Designing a minibinder against a KstR2-type repressor domain

This site poses a problem of mixed chemistry: leucine, isoleucine and phenylalanine side chains lie among glutamates, glutamines and arginines. A binder must cover the greasy surface without stranding polar groups that would otherwise face water. The target is an HTH-type transcriptional repressor KstR2 C-terminal domain-containing protein from Gammaproteobacteria. All structures and binding outcomes here are computed predictions, and none comes from an assay.

Target sequence: MNQAVTMSPSETGRVIDLSSYARFTSTFPLQGEHLYARLFDAHQDIVQTRKQKVAVANLARIFDATFAISAASGFDKMSLRDLSRQADMSMGAIYSCISRKEDIVLMVADIVRQSSELTRQFSLQAASCRAQLEQGLRFHLYASTLLQPWYFFLFFETRSLSDAQQQASKQIELDAIGWFEAQIEEGIASGEFKPLDASMLANTLVVLLEDWYLKPWKYQAGSSRSGSAKQALKQKEKNINAYYASLTAQMARLLAVE

Starting binder, 79 residues: NFFYKFFFKAFKFLYKRLKKMIKAAAKRGDGSGKKAYKIAKKAIKKQAAVIMRDADTKEEKKQVKKLTKKYLKDFKKLV

In silico complex, binder last:
Amino acid sequence: MNQAVTMSPSETGRVIDLSSYARFTSTFPLQGEHLYARLFDAHQDIVQTRKQKVAVANLARIFDATFAISAASGFDKMSLRDLSRQADMSMGAIYSCISRKEDIVLMVADIVRQSSELTRQFSLQAASCRAQLEQGLRFHLYASTLLQPWYFFLFFETRSLSDAQQQASKQIELDAIGWFEAQIEEGIASGEFKPLDASMLANTLVVLLEDWYLKPWKYQAGSSRSGSAKQALKQKEKNINAYYASLTAQMARLLAVE
Amino acid sequence: NFFYKFFFKAFKFLYKRLKKMIKAAAKRGDGSGKKAYKIAKKAIKKQAAVIMRDADTKEEKKQVKKLTKKYLKDFKKLV
């Protein structure tokens, strides 16, 4: 635990490993204190705390509390005073990290955007357009499982907010659809795929990726019955792999390649 | 910086795949090469912007710009 605060994947030379969920969770850079360090770096105009380690610790408490309050009673009704009590932080400490409640939405959107970018960048290394799509699906499933509170918050908890507050989540979804569509179009142009409705297939894939983390109760049977963290991780991996296999089989039929 | 290095590595893979796509489309000789070039140009410019966002030094930024120009020039020659 303590070593994760001072380490970054770039400093260790670590390579993101998509071969299993367990290996992914040990190599994915956008988690733990490194996630909050990225938020600190990206939002210097909001975060007033000058020391990175202090800001990282405070942001961690703020987001843990936000997700807890949101799950219990919804984000729309949360006040900064509610957040202060849940996080066990003074109002002054809260204000040192965010100016208003809406800053939390912006920061969640930023993390999901960065996670989506890592998905795209890993997938770009695949040798074919089909492999690129398959790696994109697997990476997204792994990342959205690891960061499930962030993805759930962004796409579910913000639904009751103003149109302006929902703009980031809508754009992130449109960008994901656009990326899948562009990869399908690339495959059509290269002759790898037959002509098809790329927009419809791209949208279908994104809808299925969202269902995984928005409605986990449908897919994650047995995960809470495990008596150990290791057994829970094994069950989670089994469930992810089953969903991935079904998703790629359906994609293959729509691509008309099998 | 992990993000810069990771995104920069992906640039090379993207280039190779897009080059293959343009070659295949150009062989058809029916205007598909120009369409493939437009797709590739958009993808390369988007990737360059992503890398640039995480570039920390002037040398890193210069490297991205230089490579972007080379890749686009290479693609133009294929059509």
């Amino acid at each position: 635990m303590n070593q994760a605060v001072t380490m970054s994947p770039s400093e260790t030379g670590r390579v993101i490993d998509l071969s299993s969920y367990a290996r992914f969770t040990s190599t994915f850079p956008l988690q733990g204190e490194h996630l909050y360090a990225r938020l600190f770096d990206a939002h210097q105009d909001i975060v007033q705390t000058r020391k990175q380690k202090v800001a990282v610790a405070n942001l961690a408490r703020i987001f843990d509390a936000t997700f807890a309050i949101s799950a219990a009673s919804g984000f729309d009704k949360m006040s900064l005073r509610d957040l202060s009590r849940q996080a066990d932080m003074s109002m002054g400490a809260i204000y040192s990290c965010i100016s208003r409640k809406e800053d939390i939405v912006l920061m969640v959107a930023d993390i999901v955007r960065q996670s989506s970018e890592l998905t795209r960048q890993f997938s770009l290394q695949a040798a074919s357009c089909r492999a690129q799509l398959e790696q994109g699906l697997r990476f997204h499933l792994y990342a959205s499982t690891l960061l499930q509170p962030w993805y759930f918050f962004l796409f579910f908890e913000t639904r009751s907010l103003s149109d302006a507050q929902q703009q980031a989540s809508k754009q992130i979804e449109l960008d994901a659809i656009g990326w899948f569509e562009a990869q399908i179009e690339e495959g059509i142009a290269s002759g790898e795929f037959k002509p098809l409705d790329a927009s419809m297939l791209a949208n279908t894939l994104v809808v299925l990726l969202e269902d995984w983390y928005l409605k986990p109760w449908k897919y994650q049977a047995g995960s809470s019955r495990s008596g150990s963290a290791k057994q829970a991780l094994k069950q989670k991996e089994k469930n992810i792999n089953a969903y991935y296999a079904s998703l790629t089989a359906q994609m293959a039929r729509l691509l008309a390649v099998e | 910086n992990f993000f810069y290095k990771f995104f920069f590595k992906a640039f090379k893979f993207l280039y190779k795949r897009l080059k293959k796509m343009i070659k295949a489309a150009a062989k058809r000789g029916d205007g598909s090469g120009k369409k493939a070039y437009k797709i590739a140009k958009k993808a390369i410019k988007k990737q360059a912007a992503v890398i640039m966002r995480d570039a920390d030094t002037k040398e890193e930024k210069k490297q991205v710009k230089k490579l972007t120009k080379k890749y686009l020039k290479d693609f133009k020659k294929l059509v």

In the starting model, the binder's first helix runs along the site, with Phe2, Phe3, Phe6 and Phe7 near target Leu118, and Arg17 and Met21 at target Glu186. Its second helix adds Gln47, Val50 and Asp54. Every mutation below is in the binder, and the starting design is the first running best.

1. Problem: Estimate whether Phe7 to Ser with Met21 to Gln, both in the first helix, improves, impairs or maintains binding. Solution: It likely maintains binding, and the running best stands. Phe7 touched target Glu117, Leu118 and Gln121, whereas serine reaches only Gln121. Gln21 gives up methionine's contact with target Ala189 but hydrogen-bonds to Glu186. Either the changes offset each other or neither matters much.

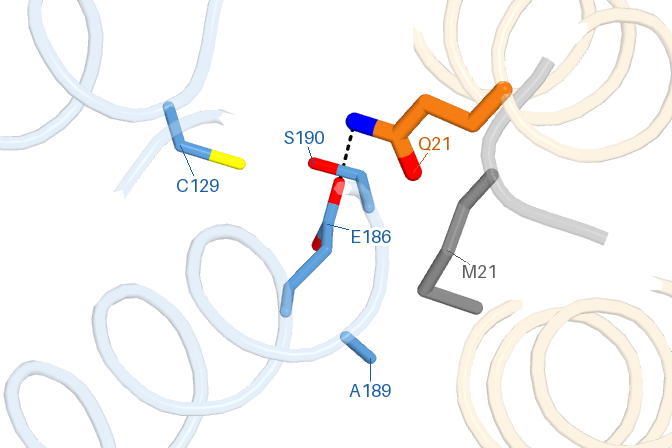
Met21 to Gln near target Glu186, Ala189 and Ser190, with the old side chain gray, the new one orange and target residues blue. Only one of the repeated predictions is pictured each time, with dashes for its possible hydrogen bonds; a bond that most other predictions lack is treated as absent in the text.

2. Problem: Classify the mutant carrying Leu14 to Trp and Arg28 to Tyr as affinity-enhancing, affinity-reducing or neutral. Solution: It is predicted to be strongly affinity-reducing and is set aside. Leu14 only grazed target Leu124; tryptophan rests against it and hydrogen-bonds to Gln121. However, Tyr28 loses arginine's hydrogen bond to the target Ala189 backbone, and binder Arg17 loses its bonds to the Leu124 backbone and Glu186. These losses may outweigh the gains, though neither mutation can be blamed alone.

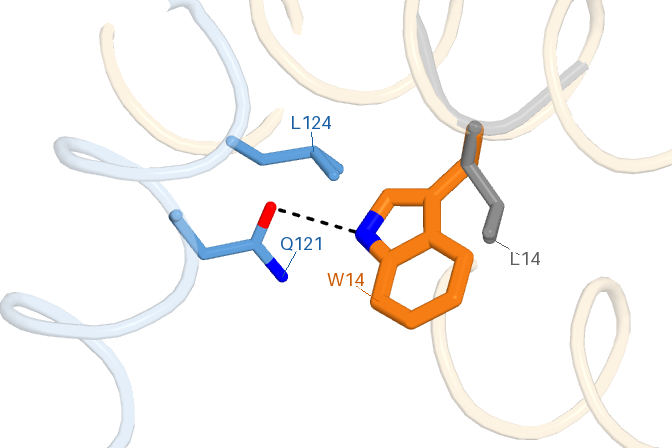
Leu14 to Trp beside target Gln121 and Leu124, with the old binder laid onto the new pose.

3. Problem: Relative to the running best, would Phe3 to Tyr be expected to raise or lower binding? Solution: Raise it, most likely, and this mutant becomes the running best. The ring stays against target Arg38 and Leu118 but leaves Pro29 and His34, while binder Leu18 gains contact with target Glu186. Those contacts do not clearly explain the gain. The hydroxyl may suit this partly polar surface, and later models show it hydrogen-bonding to His34.

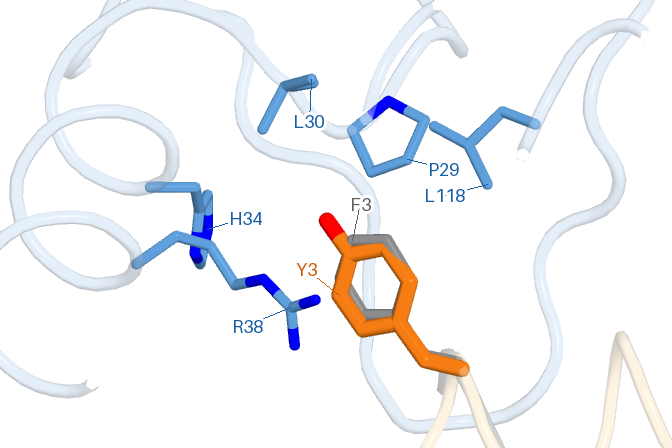
Phe3 to Tyr among target Pro29, His34, Arg38 and Leu118.

4. Problem: Does binding get worse or better with Ala26 to Lys in the first helix and Val50 to Ala in the second? Solution: Better, most likely, and both mutations are carried forward. Position 26 has no lasting target contact in either form. Val50 lay against target Glu117, while alanine only brushes Glu117 and Gln121. Binder Arg28 gains a hydrogen bond to the target Ser190 backbone, perhaps because the helices settle differently. The credit belongs to the pair.

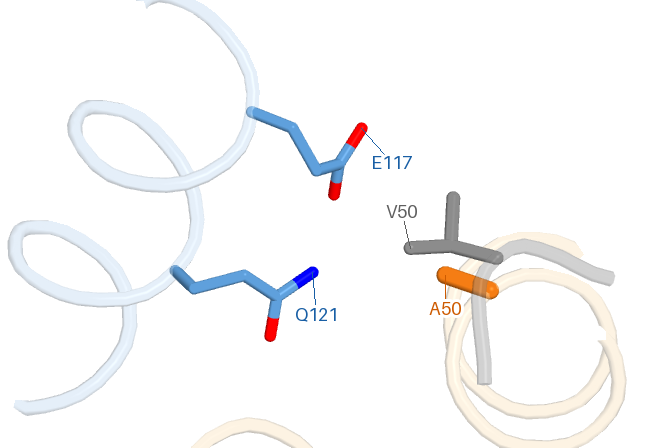
Val50 to Ala near target Glu117 and Gln121.

5. Problem: Explain whether the mutant with Phe2 to Trp and the loop mutation Asp56 to Thr gains or loses affinity. Solution: It is predicted to gain affinity and becomes the running best. Trp2 keeps phenylalanine's contacts with target Ile16 and Pro29, trades Met7 for Arg14 and Leu118, and hydrogen-bonds to the Arg14 backbone. Asp56 scarcely reached target Met1, and threonine makes no lasting contact. Indole, a broad ring with an NH donor, is the plausible cause, though it is not tested alone.

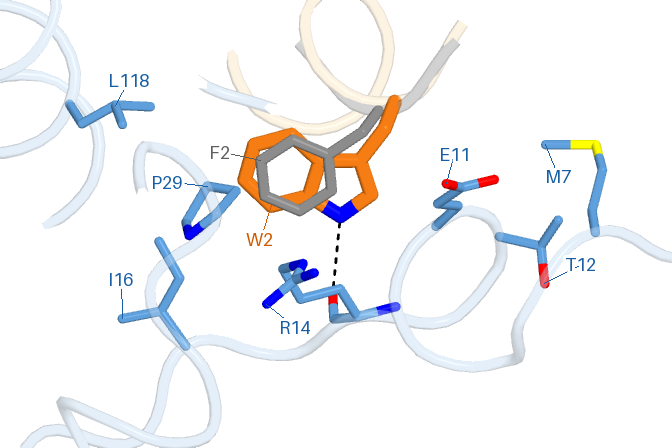
Phe2 to Trp among target Arg14, Ile16, Pro29 and Leu118.

6. Problem: Estimate the effect on binding of Leu14 to Glu with Ile39 to Thr in the second helix. Solution: It likely impairs binding severely, so the running best stands. Leu14 sat at the edge of target Leu124, and Ile39 lightly touched Glu185, Glu186 and Ala189. The mutant has no reliable bound model, so its contacts cannot be read. Making both hydrophobic positions polar might loosen the binder's own core.

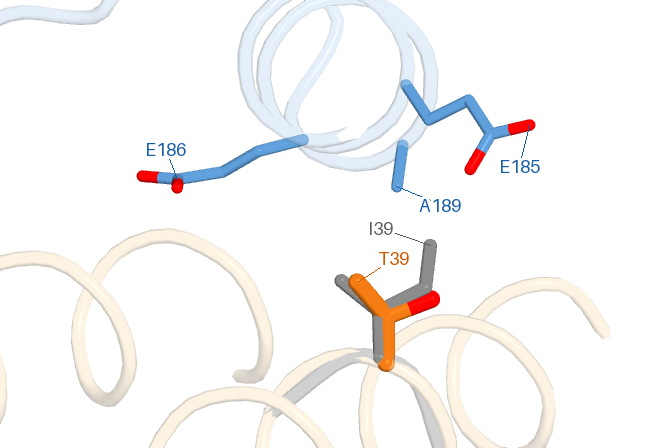
Ile39 to Thr near target Glu185, Glu186 and Ala189, with the mutant laid onto the earlier design's pose.

7. Problem: Is Tyr3 to Phe with Phe7 to Ala affinity-enhancing, affinity-reducing or neutral? Solution: Affinity-reducing, by prediction, and the pair is dropped. Phe3 touches target Pro29, Arg38 and Leu118 but lacks tyrosine's hydrogen bond to His34. Ala7 loses Glu117 and hardly reaches Gln121. Since tyrosine alone helped in mutant 3, its removal probably contributes, although the smaller residue 7 may also cost something.

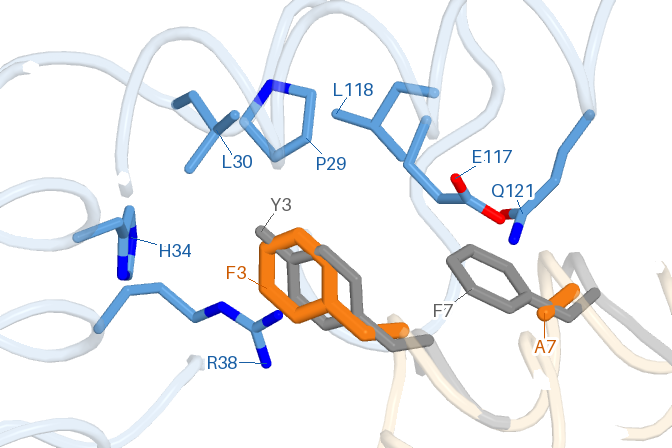
Tyr3 to Phe and Phe7 to Ala near target His34, Arg38, Glu117, Leu118 and Gln121.

8. Problem: Would Phe6 to Thr with Phe13 to Gly be expected to raise or lower binding? Solution: Lower it greatly, most likely; neither mutation is kept. Phe6 covered target Ile16, Leu118, Gln121 and Phe122, and Phe13 lay against Gln125. No dependable binding mode emerges for the mutant. Threonine is probably too small for that largely hydrophobic patch, and glycine may also weaken the helix.

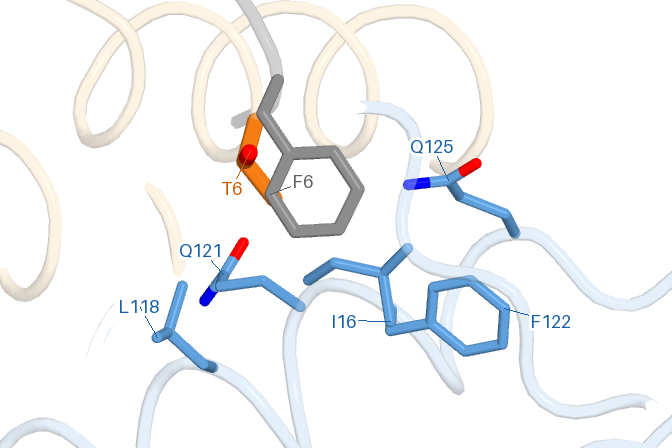
Phe6 to Thr among target Ile16, Leu118, Gln121 and Phe122.

9. Problem: Does binding get worse or better with Leu18 to Met in the first helix? Solution: Worse, most likely, so leucine stays. Both side chains touch target Glu186, but neighboring binder Arg17 no longer packs against that glutamate in the mutant. Branched leucine may support this arrangement better than flexible methionine.

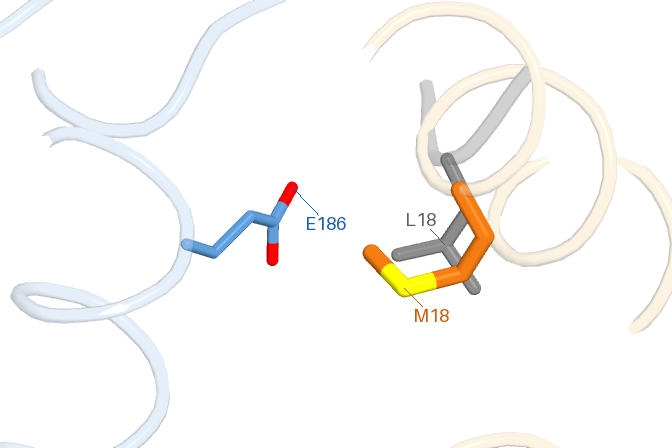
Leu18 to Met beside target Glu186.

10. Problem: Does the Lys20 to Arg mutant gain or lose affinity against the running best? Solution: Neither; predicted affinity is conserved, and lysine stays. Lys20 had no persistent partner, whereas arginine hydrogen-bonds to the backbone of Ala127 in a target loop. Such a bond may do little more than replace one with water.

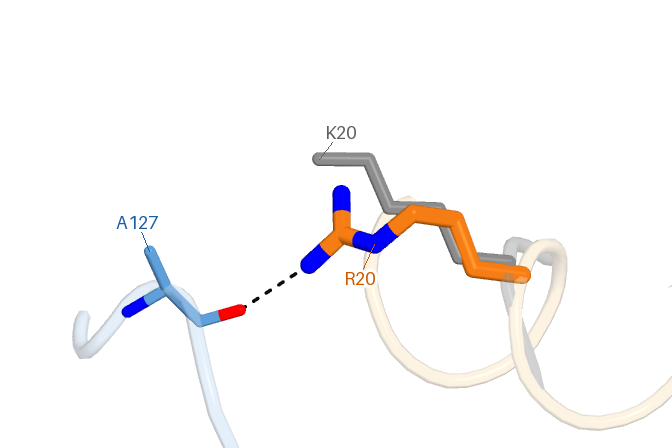
Lys20 to Arg beside target Ala127.

11. Problem: Estimate whether Ala25 to Phe with Gln47 to His improves, impairs or maintains binding. Solution: It likely impairs binding heavily and is not kept. Ala25 just reached target Ala189, and Gln47 hydrogen-bonded to target Gln121. The mutant's placement is too uncertain to assign contacts. A ring at 25 could crowd the interface, or histidine could fail to reproduce the amide's bond.

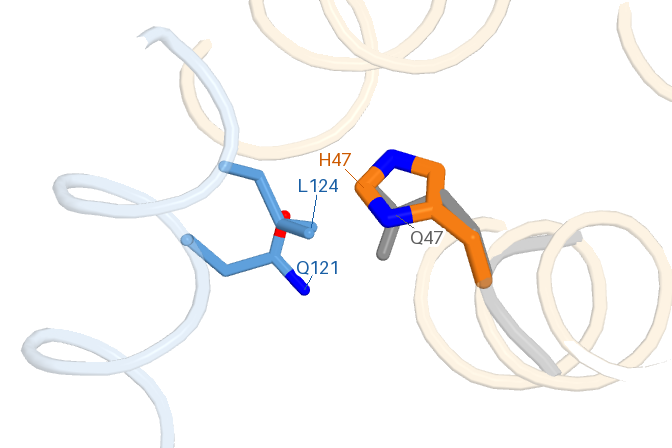
Gln47 to His near target Gln121 and Leu124, with the mutant laid onto the earlier design's pose.

12. Problem: Classify Ile39 to Val as affinity-enhancing, affinity-reducing or neutral. Solution: It is computed to be affinity-reducing, so isoleucine stays. Light contact with target Glu185, Glu186 and Ala189 shrinks to Glu186 alone. Such faint contacts explain little. Isoleucine's extra carbon may help brace the binder's helices, which would also fit the result with threonine in mutant 6.

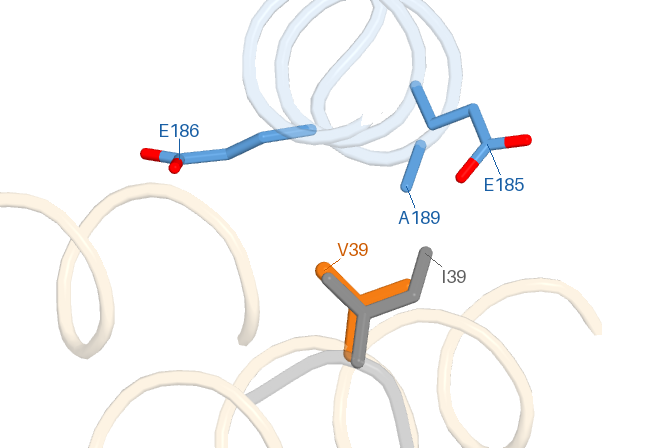
Ile39 to Val near target Glu185, Glu186 and Ala189.

13. Problem: Would Phe13 to Ser with Ile51 to Val be expected to raise or lower binding? Solution: Neither; binding would likely be about unchanged, and the running best stands. Serine still touches target Gln125, while position 51 stays clear of the target in both forms. The ring at 13 thus seems dispensable, pointing to Thr6 or the flexibility of Gly13 as the trouble in mutant 8.

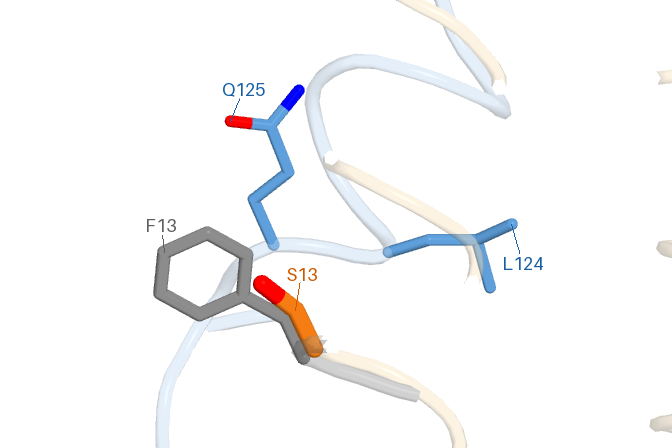
Phe13 to Ser near target Leu124 and Gln125.

14. Problem: Does binding get worse or better with Ala24 to Phe, late in the first helix? Solution: Most likely neither, and alanine stays. Alanine skimmed target Ser190, while the ring lies against Ser190 and Gly191. Meanwhile binder Arg28 loses its hydrogen bond to the target Ala189 backbone, and Arg17 its packing against Glu186. The gains and losses may cancel.

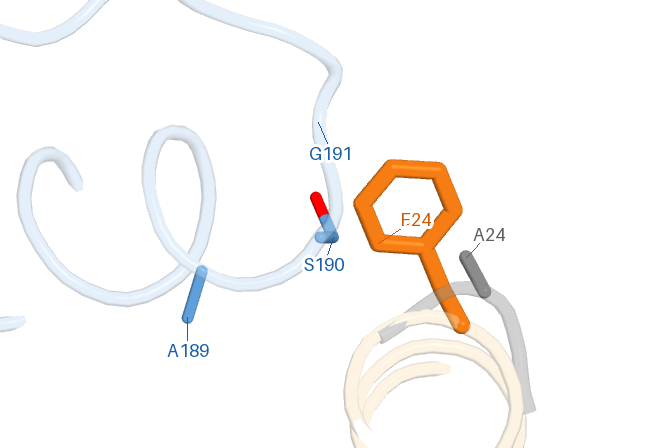
Ala24 to Phe near target Ala189, Ser190 and Gly191.

15. Problem: Explain whether Phe6 to Ala with Ala50 to Asn gains or loses affinity. Solution: The model predicts a large loss, and the pair is discarded. Ala6 loses target Ile16 and Phe122 and only grazes Leu118 and Gln121. Binder Trp2 and Tyr3 also lose their hydrogen bonds to target Arg14 and His34. Asn50 touches the target as lightly as alanine did, so the missing ring is the likelier cause, consistent with mutant 8.

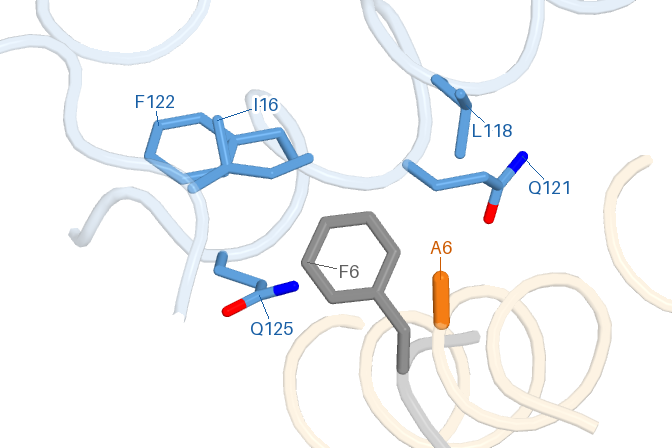
Phe6 to Ala among target Ile16, Leu118, Gln121 and Phe122.

16. Problem: Estimate whether Met21 to Tyr improves, impairs or maintains binding. Solution: It likely impairs binding sharply, so methionine stays. Tyrosine keeps target Glu186 and Ala189 but loses Ser190. Binder Arg17 loses its hydrogen bond to the target Ala126 backbone and its contact with Ser128, and binder Leu18 leaves Glu186. Since glutamine was tolerated in mutant 1, the trouble is probably the rigid bulk of the ring.

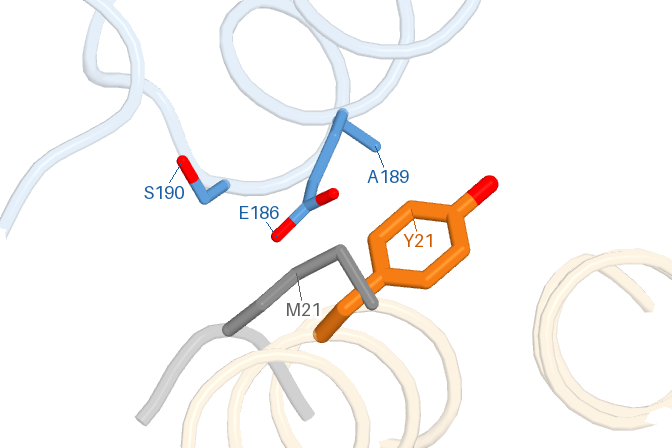
Met21 to Tyr near target Glu186, Ala189 and Ser190.

The best design overall is mutant 5, which carries Phe2 to Trp, Phe3 to Tyr, Ala26 to Lys, Val50 to Ala and Asp56 to Thr. It is predicted to bind far better than the start, with a confidently modelled interface.

Final binder: NWYYKFFFKAFKFLYKRLKKMIKAAKKRGDGSGKKAYKIAKKAIKKQAAAIMRDATTKEEKKQVKKLTKKYLKDFKKLV

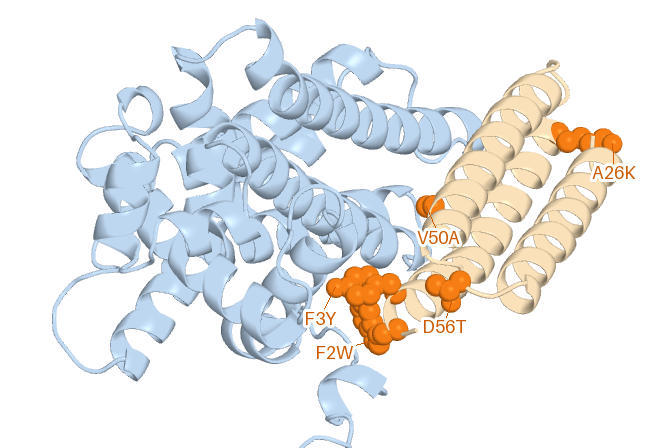
The final complex, with the target pale blue, the binder pale orange and side chains that differ from the start as orange spheres.

For this target, the predictions favor an aromatic cluster around its Ile16, Leu118 and Phe122. Binder Phe6 covers that patch, while Trp2 and Tyr3 add rings that hydrogen-bond to the target's Arg14 backbone and His34. Only tyrosine's benefit is isolated by a single mutation.

Farther along, the favored models have binder Arg17 forming a salt bridge with target Glu186 and hydrogen bonds to Gln132 and the Leu124 and Ala126 backbones. It is accompanied by leucine at 18, a slender side chain at 21 and the full length of isoleucine at 39. Binder Arg28 bonds to the target's Ala189 and Ser190 backbones, Gln47 to its Gln121 and Asp54 to its Arg38, though none of these three is tested alone.

Binder positions 7, 13, 20 and 24 appear more forgiving, and extra contacts at 20 or 24 bring no predicted gain. The predictions argue against shrinking Phe6 or Ile39, placing tyrosine at 21 and disturbing the surroundings of Arg17. They also advise caution at Leu14, where both replacements belong to pairs with much weaker predicted binding.